Side-chain replacements in a nanobody against a TonB C-terminal domain-containing protein

The target is a TonB C-terminal domain-containing protein from Oxalobacteraceae, possibly just one domain of it. The site consists of a β-strand and a neighbouring stretch of loop with a short helical turn.

Target sequence: MSNKMFANKHYLGLVAALLLSGAASAIEVPATPDSRNCKADYPRAALANEEQGTVSMSLLVSAGGEVKDSRINKSSGSRALDNAALRKLAACKFAPGSKDGAPADTWTRVDYAWKID

Starting nanobody (VHH): QLQLVESGGGLVQPGGSLRLSCAASGFTISKYMTAWVRQPHGKGLEYIATISEGGTIRYYSDSVKGRFTISRDNAKNTLYLQMNSLKPEDTAMYYCARLRGGPFQRIEYKGQGTQVTVSS

This is the structural model for those sequences.
């Protein structure tokens, strides 16, 4: 069990400073400019028919963070939901993946869960 | 006051599985993008998986190629990483992280980590 002194603010601050001053390799997490730009609108017909499901996609993300290619790994069960998610994600900018610490074109897997609230 | 506590690491043989947990306190985990990152000994941090606020979108680095699954239990305020088909190159300290919002997201808070060692 961690104790309360273990998680104080100066410990977290030291970790952040270390990341900023790190030597050769820094992890950049995928950037979503804001959640609205990567969250697709529910297709009206699919919503009316109460279609739901998770689509699994592979995206080729360039070293510049742009989506260059895509494919469906597993359908949600709805072509409309699959296409809507894919179209939206292809327009999003991602933080690039890396190879040996340098930005590179990489395939990334993205699961998009369509759920009716 | 904000705290992220990782657990579930250990020694495992190649091909094995582990499930990591990250208990969050001091904030509501579902309001933030959160991620698992790892650091192999003597190397920099490597992005592994990210889950969006609300959980709709999950991202995975190419290095894990469908072997890892990120998930979240909002009622327990806990982030998970299911790791299957583990390889020696997955040996690293694993951290969960809360990400800062904005166009280029950065780690805002990171826990102390849990060690995963994959060895025969």
């Amino acid at each position: 069990m961690s104790n309360k002194m273990f998680a104080n603010k100066h410990y977290l601050g030291l970790v952040a400073a270390l990341l900023l001053s790190g030597a050769a390799s820094a992890i950049e997490v995928p950037a979503t400019p804001d959640s609205r730009n990567c969250k697709a609108d529910y297709p009206r017909a699919a919503l009316a028919n109460e279609e739901q499901g998770t689509v699994s996609m592979s995206l080729l993300v360039s070293a510049g963070g742009e989506v260059k290619d895509s494919r469906i790994n597993k359908s949600s069960g709805s072509r409309a939901l699959d296409n809507a998610a894919l179209r939206k994600l292809a327009a999003c900018k991602f933080a690039p993946g890396s190879k040996d610490g340098a930005p590179a074109d990489t395939w990334t897997r993205v699961d998009y869960a369509w759920k009716i609230d | 006051q904000l705290q992220l506590v990782e657990s579930g690491g250990g020694l495992v043989q190649p091909g094995g599985s582990l499930r990591l947990s990250c208990a969050a306190s001091g904030f509501t985990i579902s309001k933030y993008m959160t991620a698992w990152v790892r650091q192999p000994h003597g190397k920099g941090l490597e992005y592994i998986a990210t889950i969006s606020e609300g959980g709709t979108i999950r991202y995975y680095s190419d290095s894990v190629k469908g072997r890892f699954t990120i998930s979240r239990d909002n009622a327990k305020n806990t982030l998970y990483l299911q790791m299957n088909s583990l390889k020696p190159e997955d040996t690293a300290m694993y951290y969960c992280a809360r990400l800062r919002g904005g166009p280029f997201q950065r780690i805002e808070y990171k826990g102390q980590g849990t060690q995963v060692t994959v060895s025969s």

All structures here are computed, and so are the effects on binding; nothing is measured. Numbering runs sequentially along each chain, without an antibody scheme.

At the start, binder Thr56, Arg58 and Tyr60, in and just after CDR2, pair backbone to backbone with target Ala113, Asp111 and Arg109. Between them, Ile57 rests on target Cys38 and Tyr112, and Tyr59 on target Thr32 and Val110. The binder's Glu53 hydrogen-bonds to target Ser35, while its Glu46 and Tyr47 meet target Ile27 and Val29. This design is the current lead until a variant outranks it.

1. The computed verdict on I57L/Q105S is greatly reduced binding. In the lead, Ile57 sits against target Cys38 and Tyr112, while Gln105 in CDR3 grazes target Val29, Pro30 and Thr32. Leucine branches differently and serine is shorter, so either might spoil the fit, but the variant has no reliable bound structure to inspect.

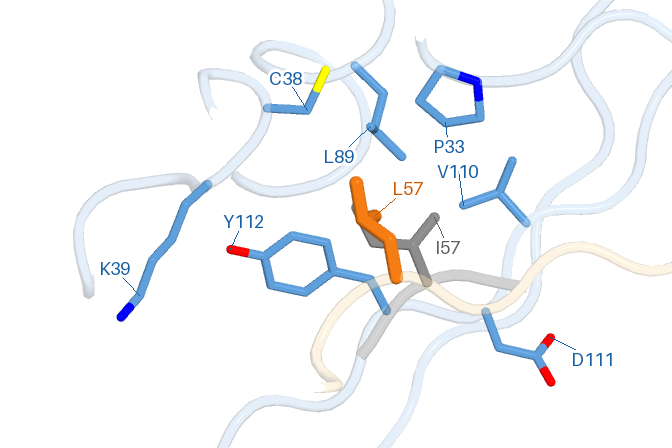
I57L near target Cys38 and Tyr112, with the old side chain gray, the new one orange and target residues blue. These views use one predicted model apiece and draw its polar contacts as dashes; only those that persist from model to model count as bonds in the text.

2. On this prediction, R58Y/P103M would make binding much weaker. Arg58 holds target Asp111 through its backbone, and binder Pro103 only brushes target Pro33. Tyrosine could in principle keep that bond, and losing proline may loosen CDR3, but no convincing complex emerges to settle the cause.

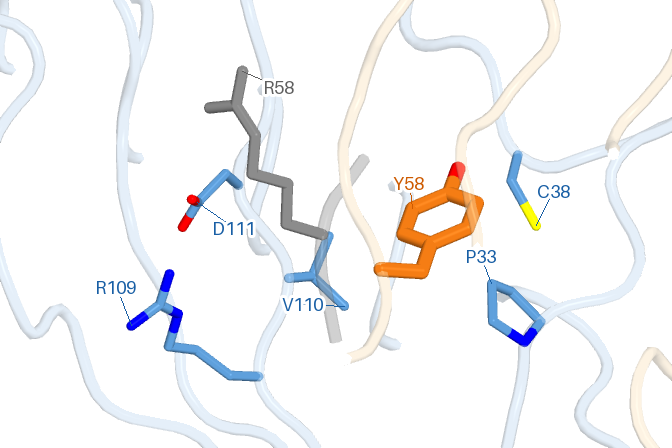
R58Y beside target Arg109, Val110 and Asp111.

3. In the I57N/L99E variant, the binder's modelled hold is far weaker, and its placement is uncertain. Asparagine puts a polar amide where isoleucine covers target Cys38 and Tyr112, plausibly a poor match for that nonpolar surface. Binder Leu99 has no consistent contact in the lead, though a charge there could disturb CDR3.

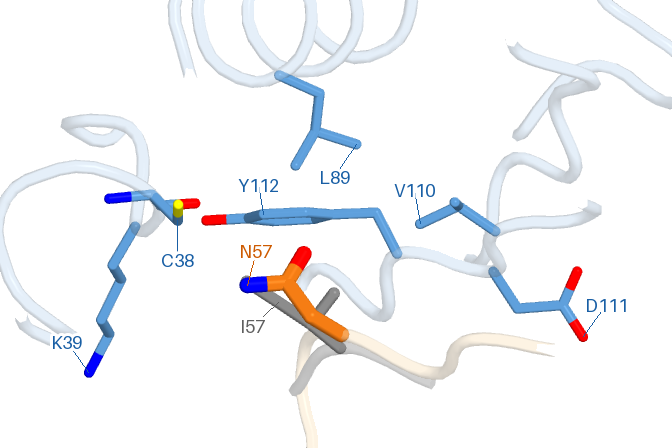
I57N overlaid on the earlier pose, near target Cys38, Leu89 and Tyr112.

4. Variant Y59R/L99D gives a large predicted affinity loss, with no dependable docking. The ring that lies on target Thr32 and Val110 becomes a flexible cation, which is probably costly to bury. Binder position 99 also gains a charge, so the blame cannot be assigned.

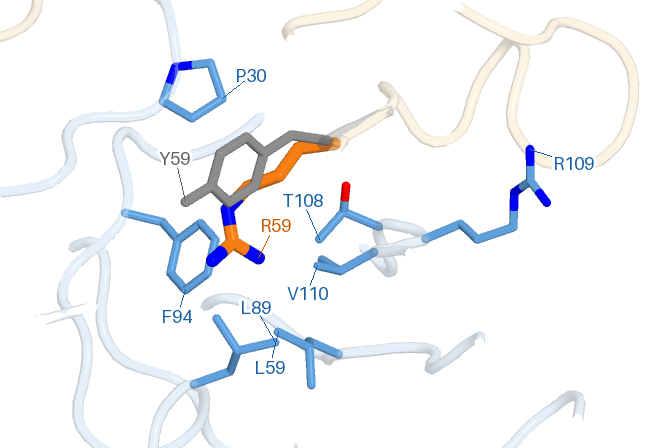
Y59R overlaid on the earlier pose, near target Phe94 and Val110.

5. For E53Y/P103W, the predicted binding outlook is strongly negative. It removes the carboxylate bonded to target Ser35 and the proline skimming target Pro33. Two bulky aromatics may crowd this part of the target, although the complex is too uncertain to show a clash.

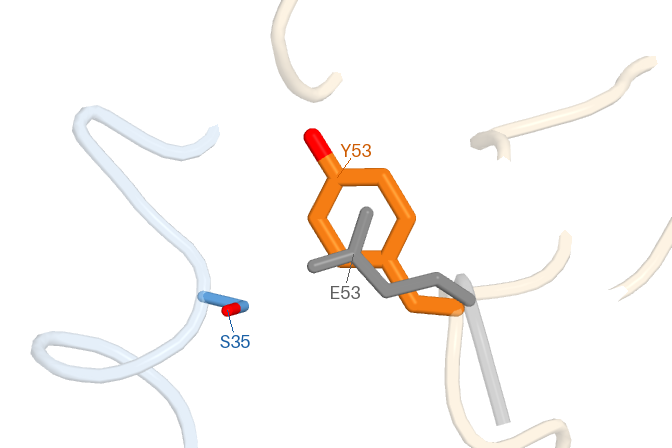
E53Y overlaid on the earlier pose, with target Ser35.

6. The I57P/R58I variant is expected to bind far more weakly than the current lead, and it finds no clear position on the target. Both replacements fall where the binder pairs with target Asp111. Proline suits β-strands poorly and may also give up the packing on target Cys38 and Tyr112.

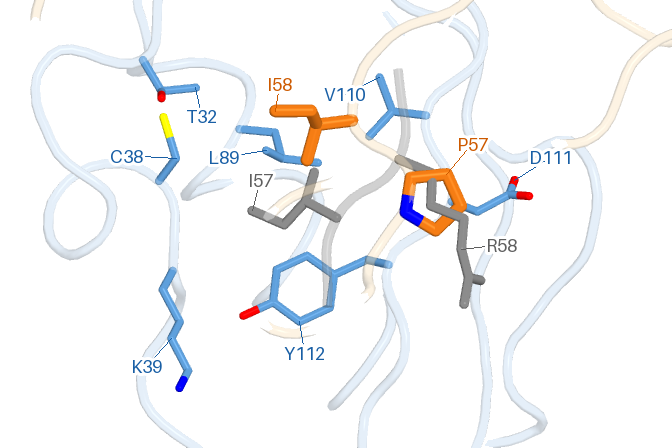
I57P/R58I overlaid on the earlier pose, near target Cys38, Asp111 and Tyr112.

7. The modelled verdict on R58E/G102T is sharply reduced binding. Glutamate brings a negative charge near target Asp111, and threonine restricts the backbone at binder Gly102, which has no regular target partner. Repulsion and loop strain are both possible, but there is no trustworthy structure to tell them apart.

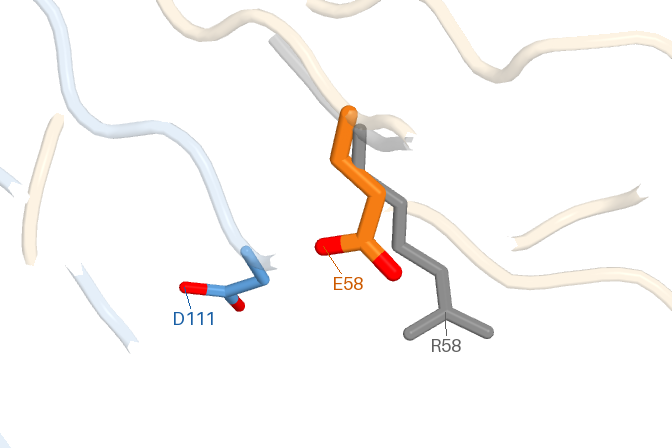
R58E overlaid on the earlier pose, with target Asp111.

8. By this prediction, T56F/R58I would leave binding about the same. Both backbone bonds, to target Ala113 and Asp111, survive, and Phe56 leans on target Lys39 as well as Tyr112. The binder shifts: its Ile57 reaches target Pro33 and its Lys65 forms a salt bridge with target Asp111. In exchange, Tyr47 leaves target Val29, Tyr59 leaves target Val110, and Tyr60 loses its backbone bond to target Arg109. Arginine is evidently dispensable at 58 in this setting, which casts suspicion on the proline in variant 6. The lead stays.

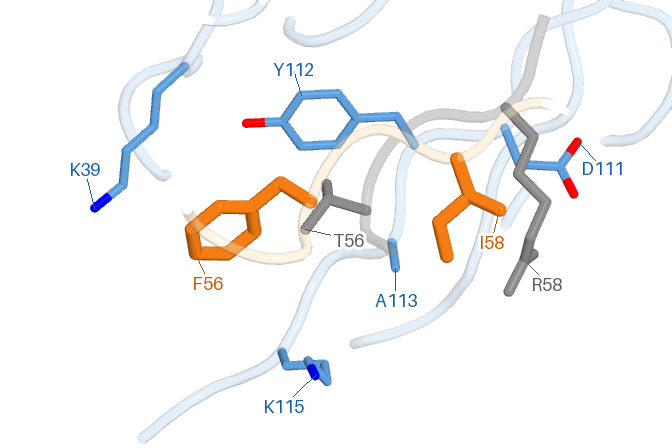
T56F/R58I with target Lys39, Asp111, Tyr112 and Ala113.

9. With R58H/Q105W, the binder's predicted grip is much weaker. Histidine shortens the side chain opposite target Asp111, and tryptophan adds bulk where glutamine lightly meets target Val29, Pro30 and Thr32. No credible complex results, and the old contacts alone do not explain the loss.

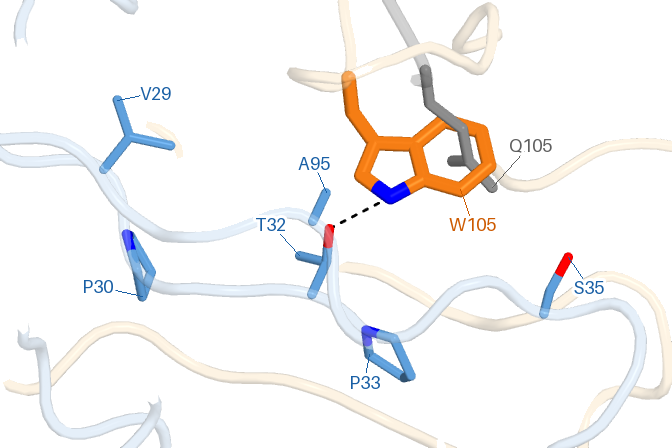
Q105W near target Val29, Pro30 and Thr32.

10. Variant T56D/L99I gives a predicted affinity gain. As the binder repositions, Asp56 keeps the backbone bond to target Ala113, packs against that alanine instead of target Tyr112, and forms a salt bridge with target Lys39. Neither leucine nor isoleucine at binder position 99 makes a lasting contact, so the charge pair is the likelier cause, though it is not tested alone. This becomes the current lead.

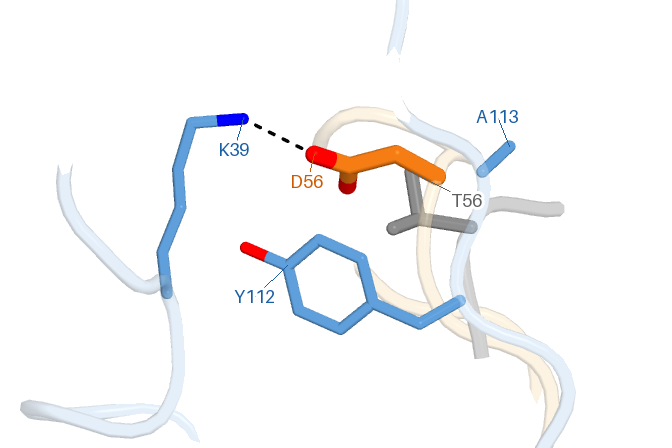
T56D with target Lys39, Tyr112 and Ala113.

11. The computed binding outlook for I57Y/R58K is very unfavorable, with no well-defined complex. In the lead, Arg58 both bonds to and lies against target Asp111. Lysine preserves its charge, so the stronger suspect is tyrosine, whose ring may not fit the space isoleucine occupies beside target Tyr112.

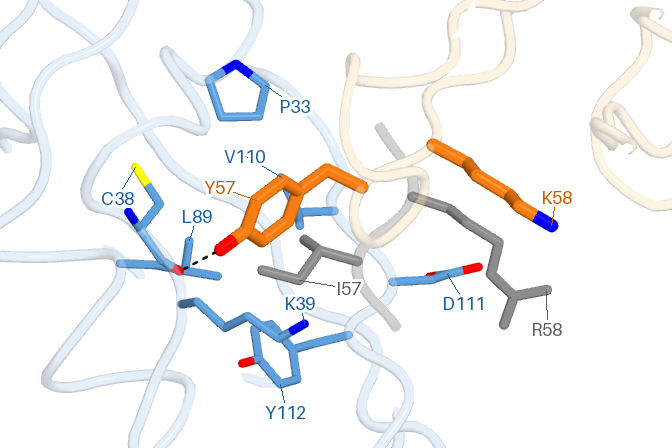
I57Y/R58K near target Cys38, Asp111 and Tyr112.

12. The T34L/I99L variant is expected to bind far more strongly than the current lead. Neither position steadily touches the target before or after. Elsewhere, binder Phe104 gains packing on target Ala95, and Gln105 loses a hydrogen bond to target Thr32. Position 34 usually faces a nanobody's core, so leucine may support the binding loops better, but restoring Leu99 could also contribute. The new lead carries T34L/T56D relative to the start.

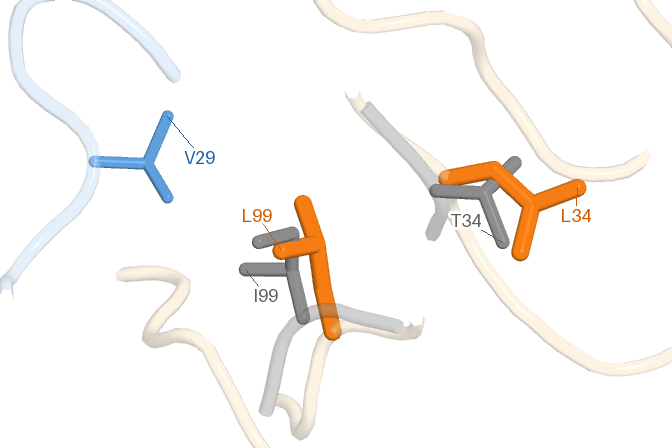
T34L/I99L with target Val29, the old binder overlaid on the new pose.

13. The predicted verdict on L99M/R106Y is reduced binding. Arg106 makes glancing contact with target Glu28, whereas neither Tyr106 nor Met99 engages the target consistently. The binder moves, and its Phe104 comes off target Ala95. Losing a positive charge near the glutamate may unsettle CDR3, though methionine could play a part.

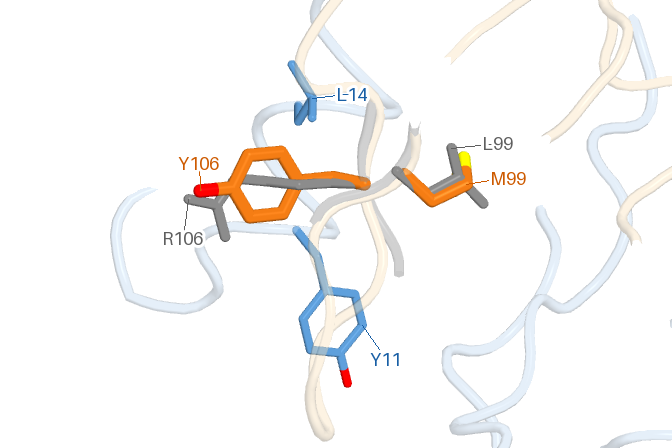
L99M/R106Y with target Tyr11 and Leu14, the old binder overlaid on the new pose.

14. As modelled, E53S/Y59Q would make little difference to binding. Ser53 loses the hydrogen bond to target Ser35. Gln59 keeps tyrosine's packing on target Thr32 and Val110, gives up Pro33 and Phe94, and hydrogen-bonds to target Thr108 and the Ala31 backbone. A shift brings binder Met33, Asp56 and Ile57 against target Pro33, Tyr112 and Cys38, respectively. It costs Arg58 its packing on target Asp111, and Tyr60 its bonds to target Thr108 and Arg109. Gains and losses seem to cancel, and the lead is unchanged.

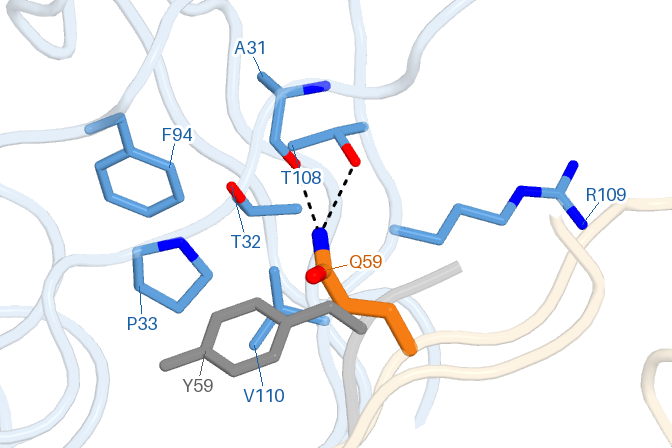
Y59Q among target Ala31, Thr32, Thr108 and Val110.

15. In the R100T/P103T variant, the binder's computed hold is stronger. Position 100 has no persistent contact with either side chain, and 103 still only skims target Asp34. Binder Arg106, however, now settles against target Glu28, suggesting that one or both threonines act through the shape of CDR3. Both are carried forward.

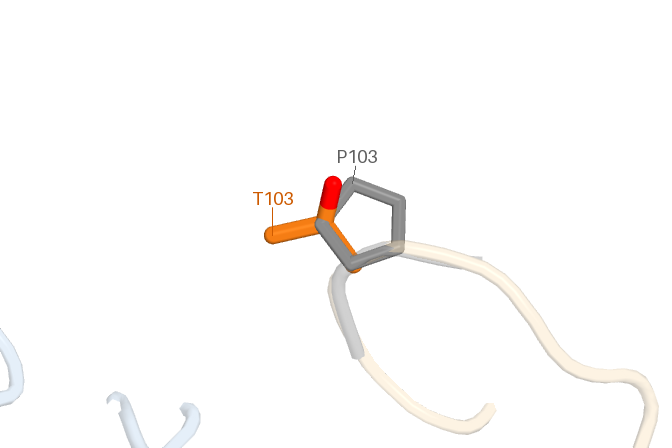
P103T, the old binder overlaid on the new pose, with no target residue close enough to draw.

16. Variant Q105L/R106I brings a large predicted affinity loss. Gln105 pairs through its backbone with target Val29, whereas Leu105 only rests against it. Arg106 lies along target Ile27 and Glu28 and forms a salt bridge with the latter, all of which Ile106 loses. The hydrophobic contact apparently cannot make up for these polar ones.

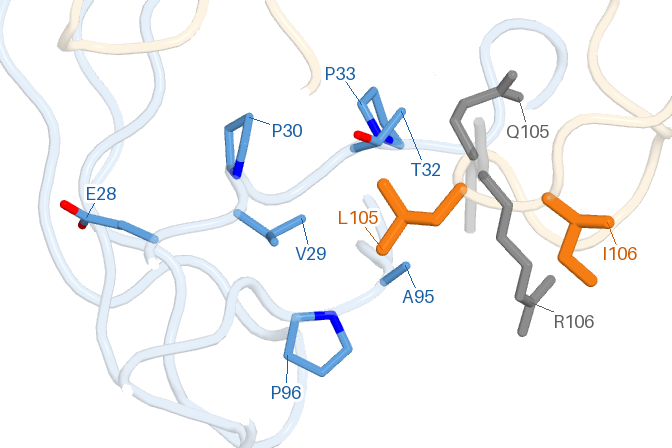
Q105L/R106I near target Glu28, Val29 and Pro30.

The best design overall is variant 15, which carries T34L/T56D/R100T/P103T. It is predicted to bind far better than the start, with a confidently modelled interface.

Final sequence: QLQLVESGGGLVQPGGSLRLSCAASGFTISKYMLAWVRQPHGKGLEYIATISEGGDIRYYSDSVKGRFTISRDNAKNTLYLQMNSLKPEDTAMYYCARLTGGTFQRIEYKGQGTQVTVSS

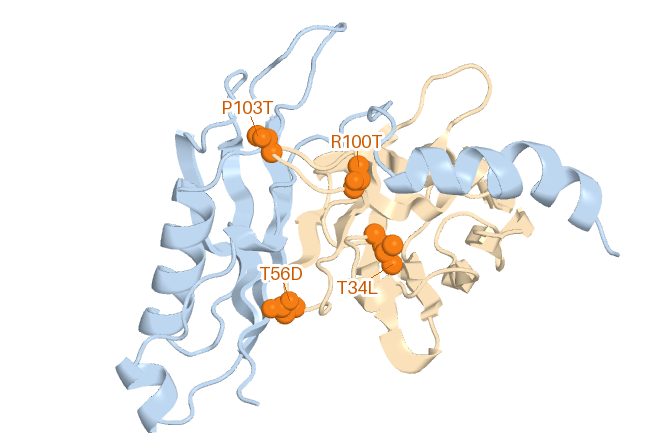
The final complex, target pale blue and binder pale orange, with side chains that differ from the start as orange spheres.

The predictions favor a binder that pairs with the target's backbone in two places. Binder positions 56, 58 and 60 run along target Ala113, Asp111 and Arg109. Here the preferred side chains are an acid at 56 facing target Lys39, isoleucine at 57 against target Lys39 and Tyr112, and tyrosine at 59 over target Thr32, Pro33, Phe94 and Val110. Glutamine at 59 is comparable when accompanied by Ser53.

In CDR3, Gln105 and Ile107 pair with target Val29 and Ile27. The aromatic Phe104 lies against target Glu28, Lys93, Phe94 and Ala95, and the basic Arg106 complements target Glu28. Binder Tyr47 and Leu99 cover target Val29, while Leu34, Thr100 and Thr103 may give indirect support.

The predictions argue against replacing binder Ile57, putting charges at 59 or 99, adding bulk at 103, or making 105 and 106 hydrophobic. Every variant changes two residues, so these cautions rest on combinations rather than single replacements.